Engineer: The target is a class I SAM-dependent methyltransferase, or possibly one domain of it, and the binder is a nanobody.

Target sequence: MAFTESDVYNNEAFFKQYMKRRYRENSPNESIEKPAFFQLIGDVKGKKILDLGCGDAKFGEELLEKDCHSYTGIEGSELMYENAKKQLENQNGTVHFLNLKDYTYPPATFDLVTSRLALHYIEHLDTIFQNVFQTLKTNGTFTFSVQHPVITSSFESLQTSDKRTSWLVDDYFKLGKRVEPWIDQEVIKYHRTTEEYFTLLQQAGFTITSLKEATPNPAYFQNEEEYKRRLRIPLFLLFSCTK

Starting nanobody: QVQLVESGGGLVQAGDSLRLSCAASGRPVSDGAIGWFRQALGKEREFVAVIIGDGGITYYTDSVKGRFTISRDNAKNTVYLQMNSLKPEDTAVYYCARLLLYIGDSYPLPGFYAYWGQGTQVTVSS

Predicted structure:
């Protein structure tokens, strides 16, 4: 098939939409996911941290400000990678432009591995969990967040109003590929049940210490009506695990 | 201003070698990803090779493995495609581009690349 001008145009629109969706600052990520994530990871002082899917590394800068020992980020978006490099300039932080499958995970190196809203893009999550287990020190912790399985089960509800009060759960036990419709491109996500996440973690050797669905906290909302709406549909699933 | 310029194409005999260059400006090649694609007359643009990240991880399409080598010179901000044992079926316009989004198996897909060069013609006669 010949490469055409419409293909170039569609690719640019895809990148813009992908960046806009993944890296929104005024999203439930900031009011719901982030507070829950910080609560799970606790005190990071002195910890060597690996962050899988680090974005622009604003999270990494916060960890360095909380006196972690060092921060290493892995990011697959070149634009976000370039921003992360600038963010961490003159600090004990490094970032790599890579897919998570291509990182060489050094054995028994990190005290904490984090991943925020990145793992639902990964097809072979069992391999990633095995790599994380290998790279953690004894008693090291792995904390991650994903889009909730209720959401990833079916994306048909995206075709309705963007102020939804309910979500269609369909094909929940059909694991695997889901296609989220974007302009004329498709974004692949991998639907897993909560049980599947739990099972994969146990099979990698982890002890699961926490499971959270990130109950919204009214302190992070300016609008009571929005807070009440967010109580209706779970958006995020978080795990914390030990080696 | 990110720009990529290919050079080194030409007419050669089957079995010969050529080295293509992709000179980059605006951003370094040392920690990014530059790929090569080719388009034969009447055919779709197809992935050839890519070099990714500060570790220089490489991938090749099957038809060129063992014959083509992608490399980079960080001081010159240039990526090379060394093409050995050329065949008539390697005849195409060769393009370089930057991989902007490496998710899943995105590296062979042209839709995840930007800043394409203008292309350089490689013709391999039998």
């Amino acid at each position: 098939m010949a490469f055409t001008e419409s293909d170039v145009y569609n690719n640019e629109a895809f990148f813009k939409q992908y960046m806009k969706r993944r890296y929104r600052e005024n999203s439930p990520n900031e009011s719901i996911e982030k507070p829950a994530f910080f609560q799970l990871i606790g005190d990071v002082k002195g910890k060597k941290i690996l962050d899988l899917g680090c974005g622009d590394a604003k999270f990494g800068e916060e960890l360095l400000e909380k006196d972690c020992h060092s921060y290493t980020g892995i990011e697959g978006s070149e634009l976000m990678y370039e921003n992360a490099k600038k963010q961490l300039e003159n600090q004990n932080g490094t970032v790599h432009f890579l897919n998570l499958k291509d990182y060489t995970y050094p054995p028994a190196t990190f005290d904490l591995v984090t991943s925020r809203l990145a793992l639902h893009y990964i097809e072979h999550l069992d391999t990633i969990f095995q790599n994380v287990f290998q790279t953690l020190k004894t008693n090291g912790t792995f904390t991650f967040s994903v889009q909730h399985p209720v959401i990833t089960s079916s994306f048909e509800s995206l075709q309705t109003s963007d102020k939804r009060t309910s979500w269609l759960v369909d094909d929940y036990f059909k694991l695997g590929k889901r296609v989220e419709p974007w302009i004329d491109q498709e974004v692949i996500k991998y639907h897993r049940t909560t049980e599947e996440y739990f099972t994969l973690l146990q099979q990698a050797g982890f002890t699961i210490t926490s499971l959270k669905e990130a109950t919204p906290n009214p302190a992070y909302f300016q609008n009571e009506e929005e807070y009440k709406r967010r109580l209706r549909i779970p958006l995020f699933l978080l795990f914390s695990c030990t080696k | 201003q990110v720009q990529l310029v290919e050079s080194g194409g030409g007419l050669v005999q089957a079995g010969d070698s050529l080295r293509l260059s992709c000179a980059a400006s605006g951003r370094p090649v040392s920690d990014g990803a530059i790929g090569w694609f080719r388009q034969a007359l009447g055919k779709e643009r197809e992935f050839v090779a890519v070099i990714i990240g500060d570790g220089g991880i490489t991938y090749y399409t099957d038809s060129v493995k063992g014959r083509f080598t992608i490399s980079r010179d960080n001081a010159k901000n240039t990526v090379y495609l060394q093409m050995n044992s050329l065949k008539p079926e390697d005849t195409a316009v060769y393009y370089c581009a930057r991989l902007l989004l490496y998710i899943g198996d995105s590296y062979p897909l042209p839709g995840f690349y930007a800043y394409w060069g203008q292309g350089t013609q490689v013709t391999v006669s039998s």

Where does it sit?

Analyst: Its CDR loops cover a patch of helices, strands and loops that includes the target's Phe15, Glu78, Phe97 and Asp102. Numbering is sequential along each chain, not by an antibody scheme. All structures and binding effects here are computed rather than measured, and may be mistaken. Each design is compared with the best so far, the reference.

Engineer: Is Gly104→Ala, in CDR3, favourable or unfavourable for binding?

Analyst: Strongly unfavourable, as predicted. Gly104 makes a backbone hydrogen bond to the target's Asn99, while the variant has no reliable pose. Alanine can make that bond too, so the contacts leave the loss unexplained.

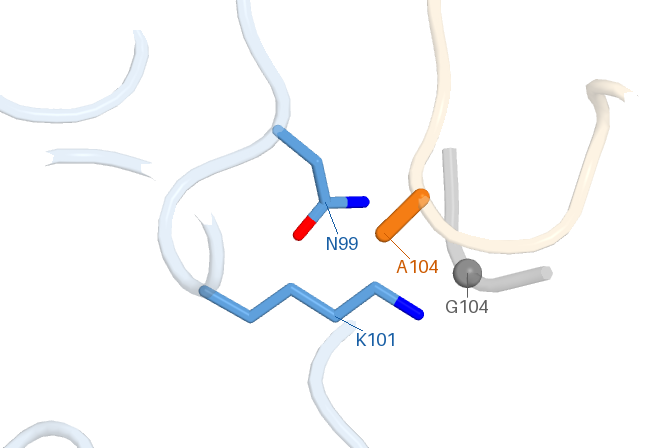
Gly104→Ala overlaid on the earlier pose near target Asn99 and Lys101, with the old side chain gray, the new orange and target residues blue. Each close-up shows one of several predicted models, with close polar atoms joined by dashes; a bond that most other predictions lack is treated as absent in the text.

Engineer: Does Asp31→Gly, in CDR1, retain less affinity than the reference?

Analyst: No, it is predicted to hold more, and becomes the reference. Asp31 packs against and hydrogen-bonds to the target's Tyr81 and forms a salt bridge with Lys85, but lies near the like-charged Glu82. Glycine only grazes Tyr81 and Phe97. Relief from repulsion may outweigh the lost bonds.

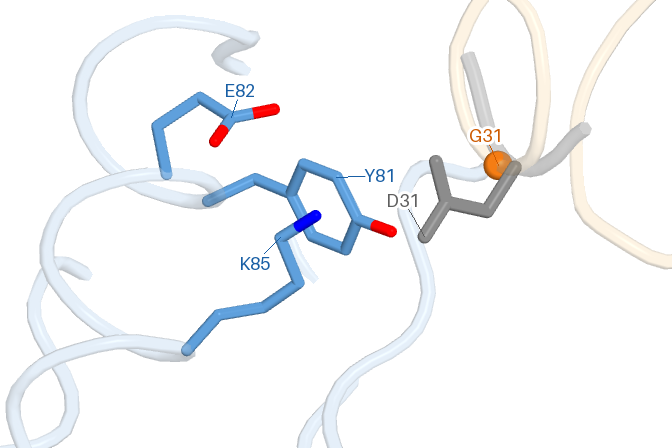
Asp31→Gly with target Tyr81, Glu82 and Lys85.

Engineer: Should Ile52→Phe, in CDR2, keep, gain or lose binding?

Analyst: It is likely to lose a great deal. Isoleucine brushes the target's Phe97 and Leu98, whereas phenylalanine lies against Thr104 through Pro107 in a different pose. The ring may not fit the original arrangement.

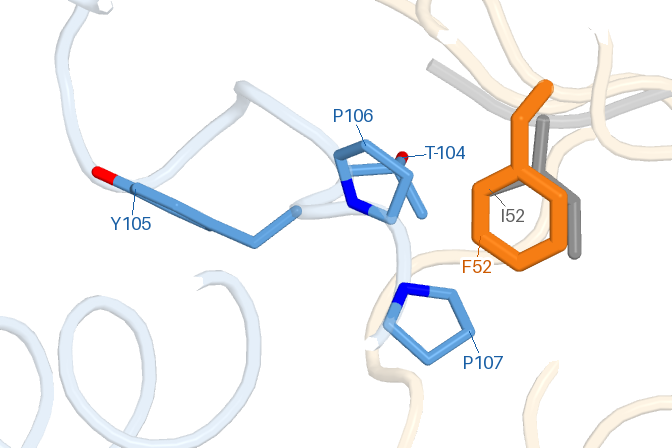
Ile52→Phe with target Thr104 through Pro107, the old binder overlaid on the new pose.

Engineer: What is your estimate for Gly31→Ser/Leu100→Ile/Tyr102→His, across CDR1 and CDR3?

Analyst: It weakens binding sharply, by this estimate, and no dependable pose emerges. Gly31 contributes little contact, but Leu100 packs on the target's Phe15 and Glu78, and Tyr102 on Phe97 and its neighbours. Both also bond backbone to backbone with the target. Disturbing them could be costly, though no single swap can be blamed.

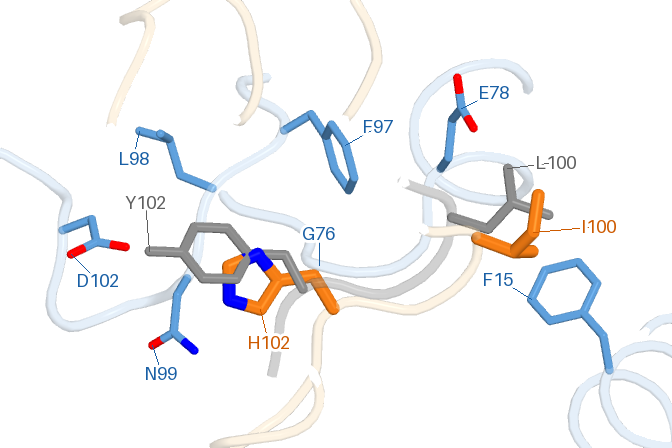
Leu100→Ile and Tyr102→His with target Phe15, Gly76, Glu78, Phe97 and Asp102.

Engineer: Is Ile57→Leu, in CDR2, favourable or unfavourable?

Analyst: Neither; it looks neutral in the prediction, and the reference stands. Both side chains rest on the target's Asp102, so equal size and similar hydrophobicity seem sufficient.

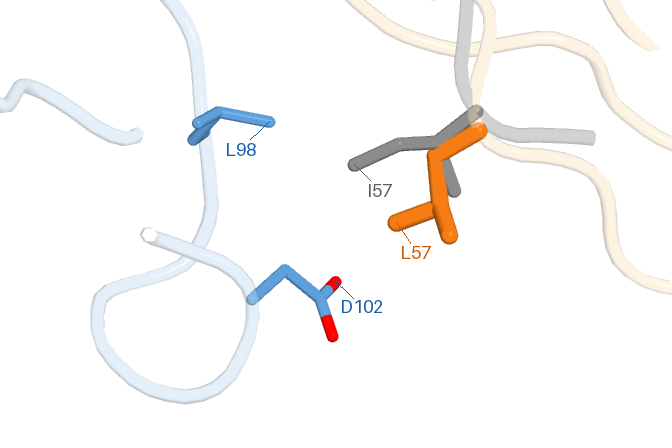
Ile57→Leu with target Leu98 and Asp102.

Engineer: Does Tyr59→Thr, also in CDR2, retain less affinity?

Analyst: Yes, it is predicted to retain less. Tyrosine hydrogen-bonds to the target's Asp102, while threonine makes no lasting contact. Its hydroxyl probably cannot reach far enough.

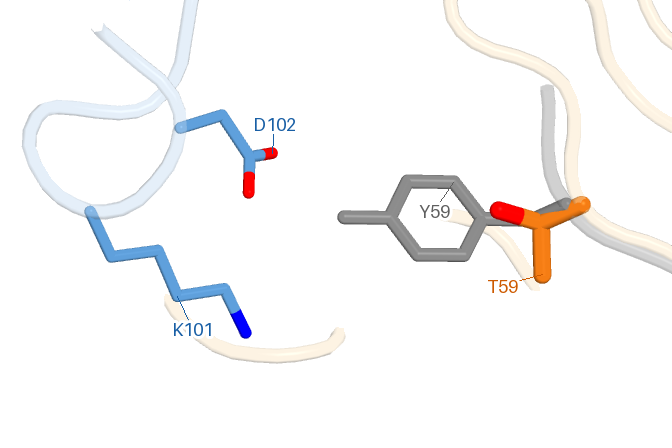
Tyr59→Thr with target Lys101 and Asp102.

Engineer: Is Tyr59→Phe/Leu101→Pro/Gly111→Pro, across CDR2 and CDR3, expected to keep, gain or lose binding?

Analyst: It is likely to lose heavily, with no trustworthy pose. Phenylalanine lacks the hydroxyl that bonds to the target's Asp102. Proline replaces Leu101, which packs on target Phe15, Tyr18 and Ser77, and Gly111, which skims Phe14 and Phe15. The prolines may distort CDR3, but the effects cannot be separated.

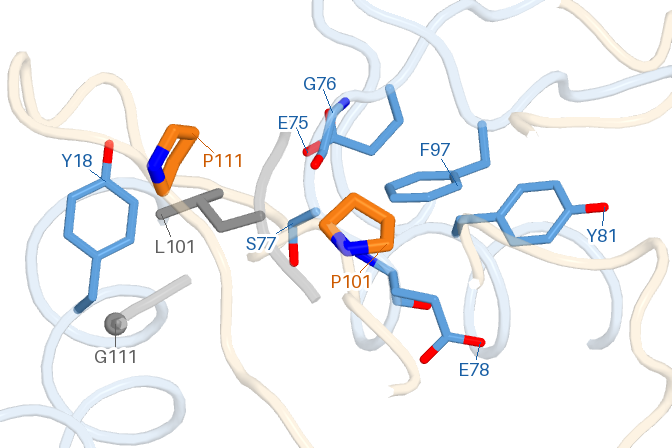
Leu101→Pro and Gly111→Pro overlaid on the earlier pose near target Tyr18, Gly76, Ser77 and Glu78.

Engineer: Would Asp105→Tyr, in CDR3, strengthen, weaken or preserve binding?

Analyst: It weakens it greatly, by this estimate. Aspartate forms a salt bridge with the target's Lys101, and the uncharged tyrosine finds no stable partner. That charge pair appears important.

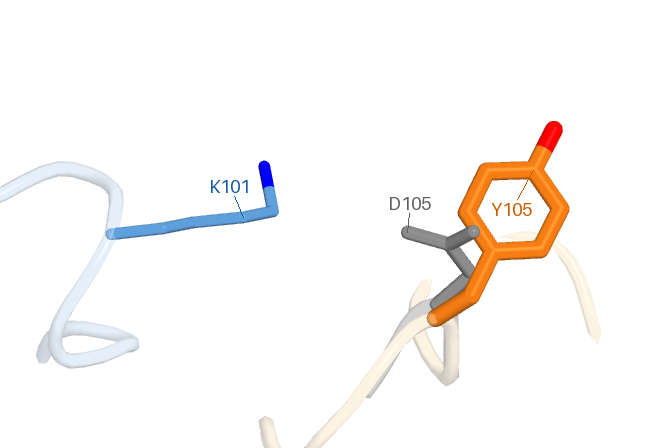
Asp105→Tyr with target Lys101.

Engineer: Is Ile52→Tyr favourable or unfavourable?

Analyst: Very unfavourable, in the model. Tyrosine turns a light touch into packing on the target's Phe97, Leu98 and Asp102, with a hydrogen bond to Asp102. The binder's Ile103 also gains target Tyr121. But binder Tyr102 loses Phe97 and Leu98, Arg27 stops packing on Glu78, and Asp105 nears the like-charged Glu123. A ring here seems to displace its neighbours.

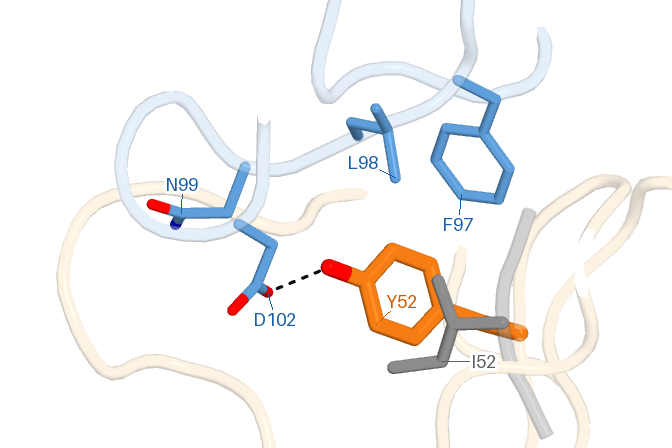
Ile52→Tyr with target Phe97, Leu98, Asn99 and Asp102.

Engineer: Does Tyr102→Asp, in CDR3, retain less affinity?

Analyst: Yes, far less is predicted. Aspartate keeps the backbone bond to the target's Gly76 and adds hydrogen bonds to Asn99, but gives up packing on Leu98, Lys101 and Asp102. It also trades a hydrogen bond to that target aspartate for a nearby like charge, plausibly the main cost. Elsewhere, binder Asp54 loses its bond to target His96.

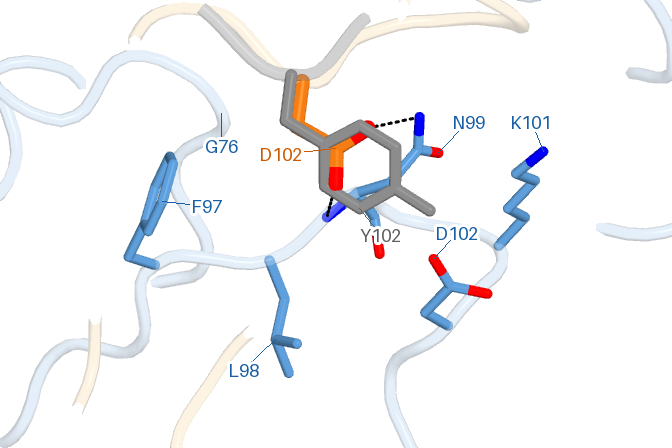
Tyr102→Asp with target Gly76, Phe97, Leu98, Asn99 and Asp102.

Engineer: Should Gly32→Gln/Arg98→Tyr/Phe112→Leu, across CDR1 and CDR3, keep, gain or lose binding?

Analyst: A large loss is likely, and the pose is unresolved. In the reference, Gly32 grazes the target's Phe97, Arg98 forms a salt bridge with Glu78, and Phe112 packs on Phe15. Removing the positive charge is one suspect, but no swap is isolated.

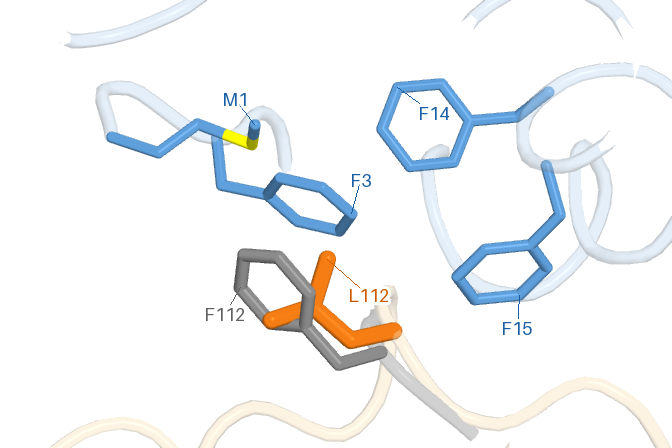
Phe112→Leu overlaid on the earlier pose near target Met1, Phe3, Phe14 and Phe15.

Engineer: What is your estimate for Gly104→Asn?

Analyst: It strengthens binding, by this estimate, and becomes the reference. Asparagine keeps the backbone bond to the target's Asn99, adds hydrogen bonds to the backbone of Tyr121 and Glu123, and packs on Glu123. Binder Ile103 now packs on target Tyr121 and Ile122. These gains seem to outweigh Asp105 nearing Glu123 and Leu100 losing its packing on Glu78. An amide offers polar bonds that alanine's methyl cannot.

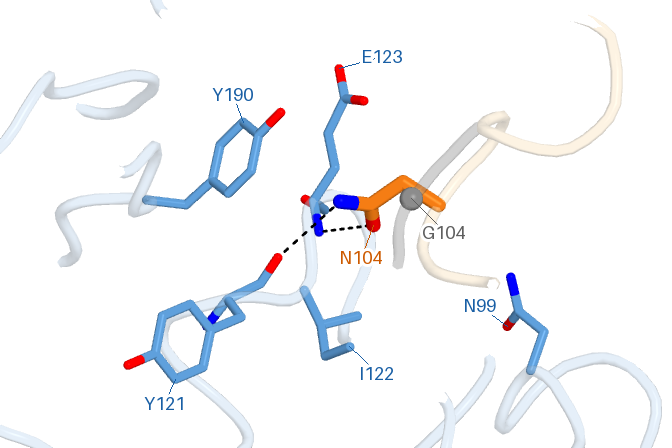
Gly104→Asn with target Asn99, Tyr121, Ile122 and Glu123.

Engineer: Is Ile57→Val favourable or unfavourable?

Analyst: Unfavourable, as modelled. Valine, a carbon smaller, scarcely reaches the target's Asp102, where isoleucine and leucine both pack. Reach appears to matter more than branching.

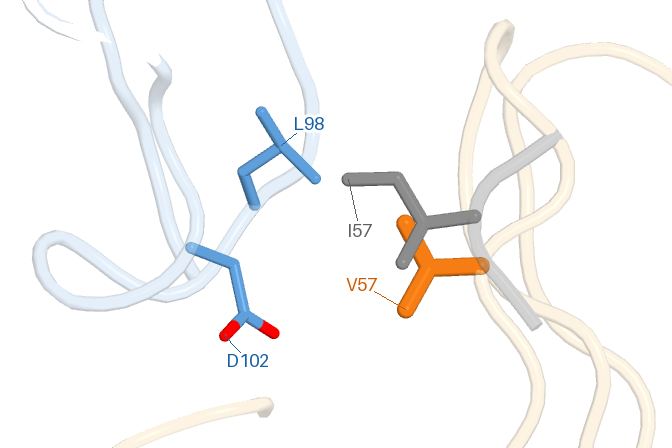
Ile57→Val with target Leu98 and Asp102.

Engineer: Does Asp54→Ser, in CDR2, retain less affinity?

Analyst: No, about the same is predicted, so the reference stays. Asp54 now only skims the target's Tyr81, Val95 and His96, and serine skims His96. There seems little to lose here.

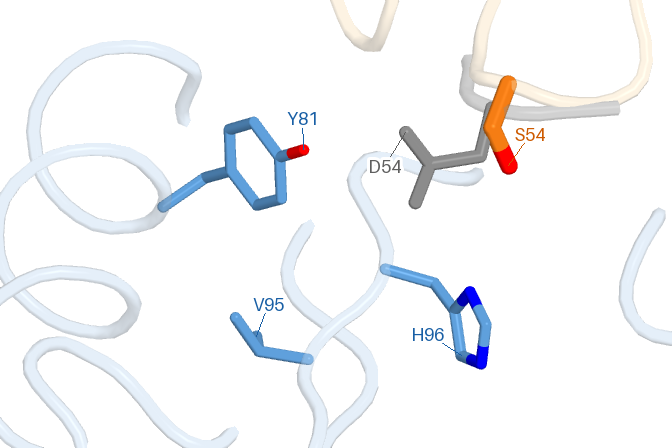
Asp54→Ser with target Tyr81, Val95 and His96.

Engineer: Is Leu99→Ile, in CDR3, expected to keep, gain or lose binding?

Analyst: It is likely to lose much of it, with no convincing pose. Leu99 only brushes the target's Glu78 and Phe97, so contacts do not explain this. Branching next to the backbone might upset the loop.

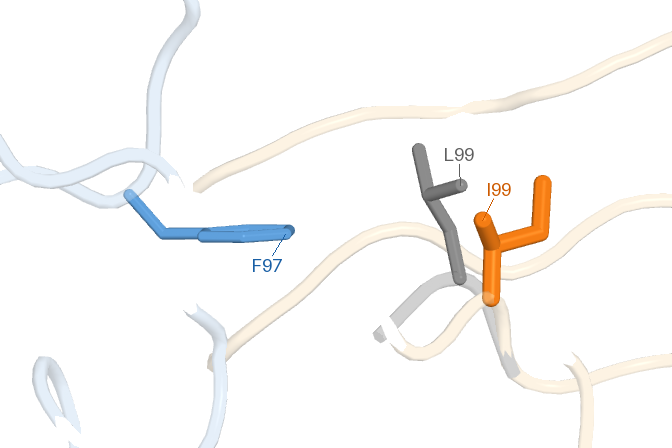
Leu99→Ile overlaid on the earlier pose near target Phe97.

Engineer: Would Ala33→Gly/Asp54→Ser/Tyr102→Thr, across all three CDRs, strengthen, weaken or preserve binding?

Analyst: It strengthens it, by this estimate, and all three swaps enter the reference. Gly33 eases off the target's Phe97, while binder Leu99 now packs there. Ser54 still skims His96. Threonine gives up tyrosine's contacts with target Asp102, but keeps the backbone bond to Gly76 and packs on Gly76, Phe97, Leu98 and Asn99. Smaller, uncharged residues may let CDR3 settle closer. Asp54→Ser looks neutral alone, but neither other swap can be credited individually.

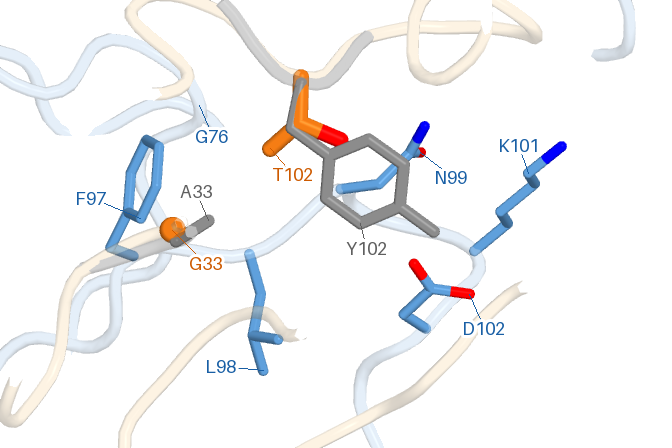
Ala33→Gly and Tyr102→Thr with target Gly76, Phe97, Leu98, Asn99 and Asp102.

Engineer: Is Gly32→Ala/Gly111→Ser/Phe112→Leu, across CDR1 and CDR3, favourable or unfavourable?

Analyst: Unfavourable, in the prediction. Position 32 still grazes the target's Phe97, and position 111 shifts from Asn10 and Phe15 to a light touch on Asn11. Leu112 brushes Phe15, where Phe112 by now has no steady contact. Binder Arg27 loses its packing on Glu78, which may contribute, but the responsible swap is unclear.

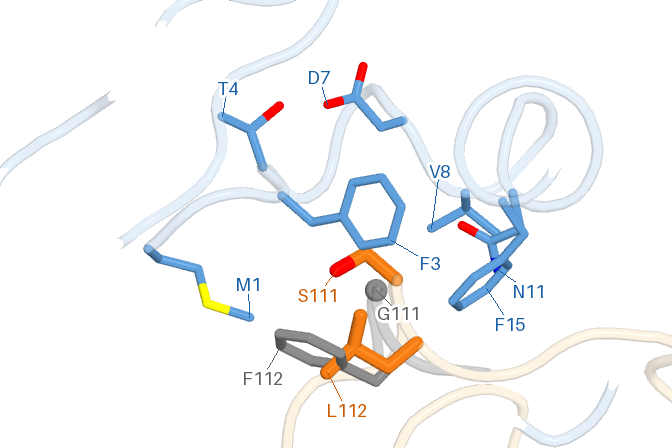
Gly111→Ser and Phe112→Leu with target Asp7, Val8, Asn11 and Phe15.

Engineer: Which design is best overall?

Analyst: The one carrying Asp31→Gly/Ala33→Gly/Asp54→Ser/Tyr102→Thr/Gly104→Asn. It is predicted to bind far better than the start, with a confidently modelled interface.

Final nanobody: QVQLVESGGGLVQAGDSLRLSCAASGRPVSGGGIGWFRQALGKEREFVAVIIGSGGITYYTDSVKGRFTISRDNAKNTVYLQMNSLKPEDTAVYYCARLLLTINDSYPLPGFYAYWGQGTQVTVSS

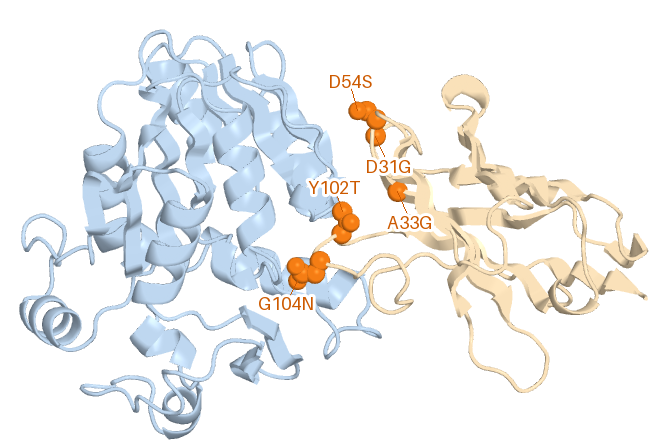
The final complex, with the target pale blue, the binder pale orange and side chains that differ from the start as orange spheres.

Engineer: What does this target want from a binder?

Analyst: The predictions favour a CDR3 that combines hydrophobic packing with backbone bonding. The binder's Leu99, Leu100, Leu101 and Ile103 cover the target's Phe97, Phe15, Tyr121 and Ile122, while Leu100 and a compact, neutral Thr102 bond to the backbone of Glu78 and Gly76. Position 104 benefits from an amide that reaches the backbone of target Tyr121 and Glu123.

Around that core, they favour complementary charges: binder Arg27 and Arg98 against target Glu78, and Asp105 against Lys101. Target Asp102 suits tyrosine's long-reaching hydroxyl at 59 and isoleucine or leucine at 57. Glycine does well at 31, and 54 accepts aspartate or serine.

They disfavour acidic side chains at 31 and 102, which face target acids, along with aromatic rings at 52, shorter side chains at 57 or 59, isoleucine at 99, alanine at 104 and tyrosine at 105.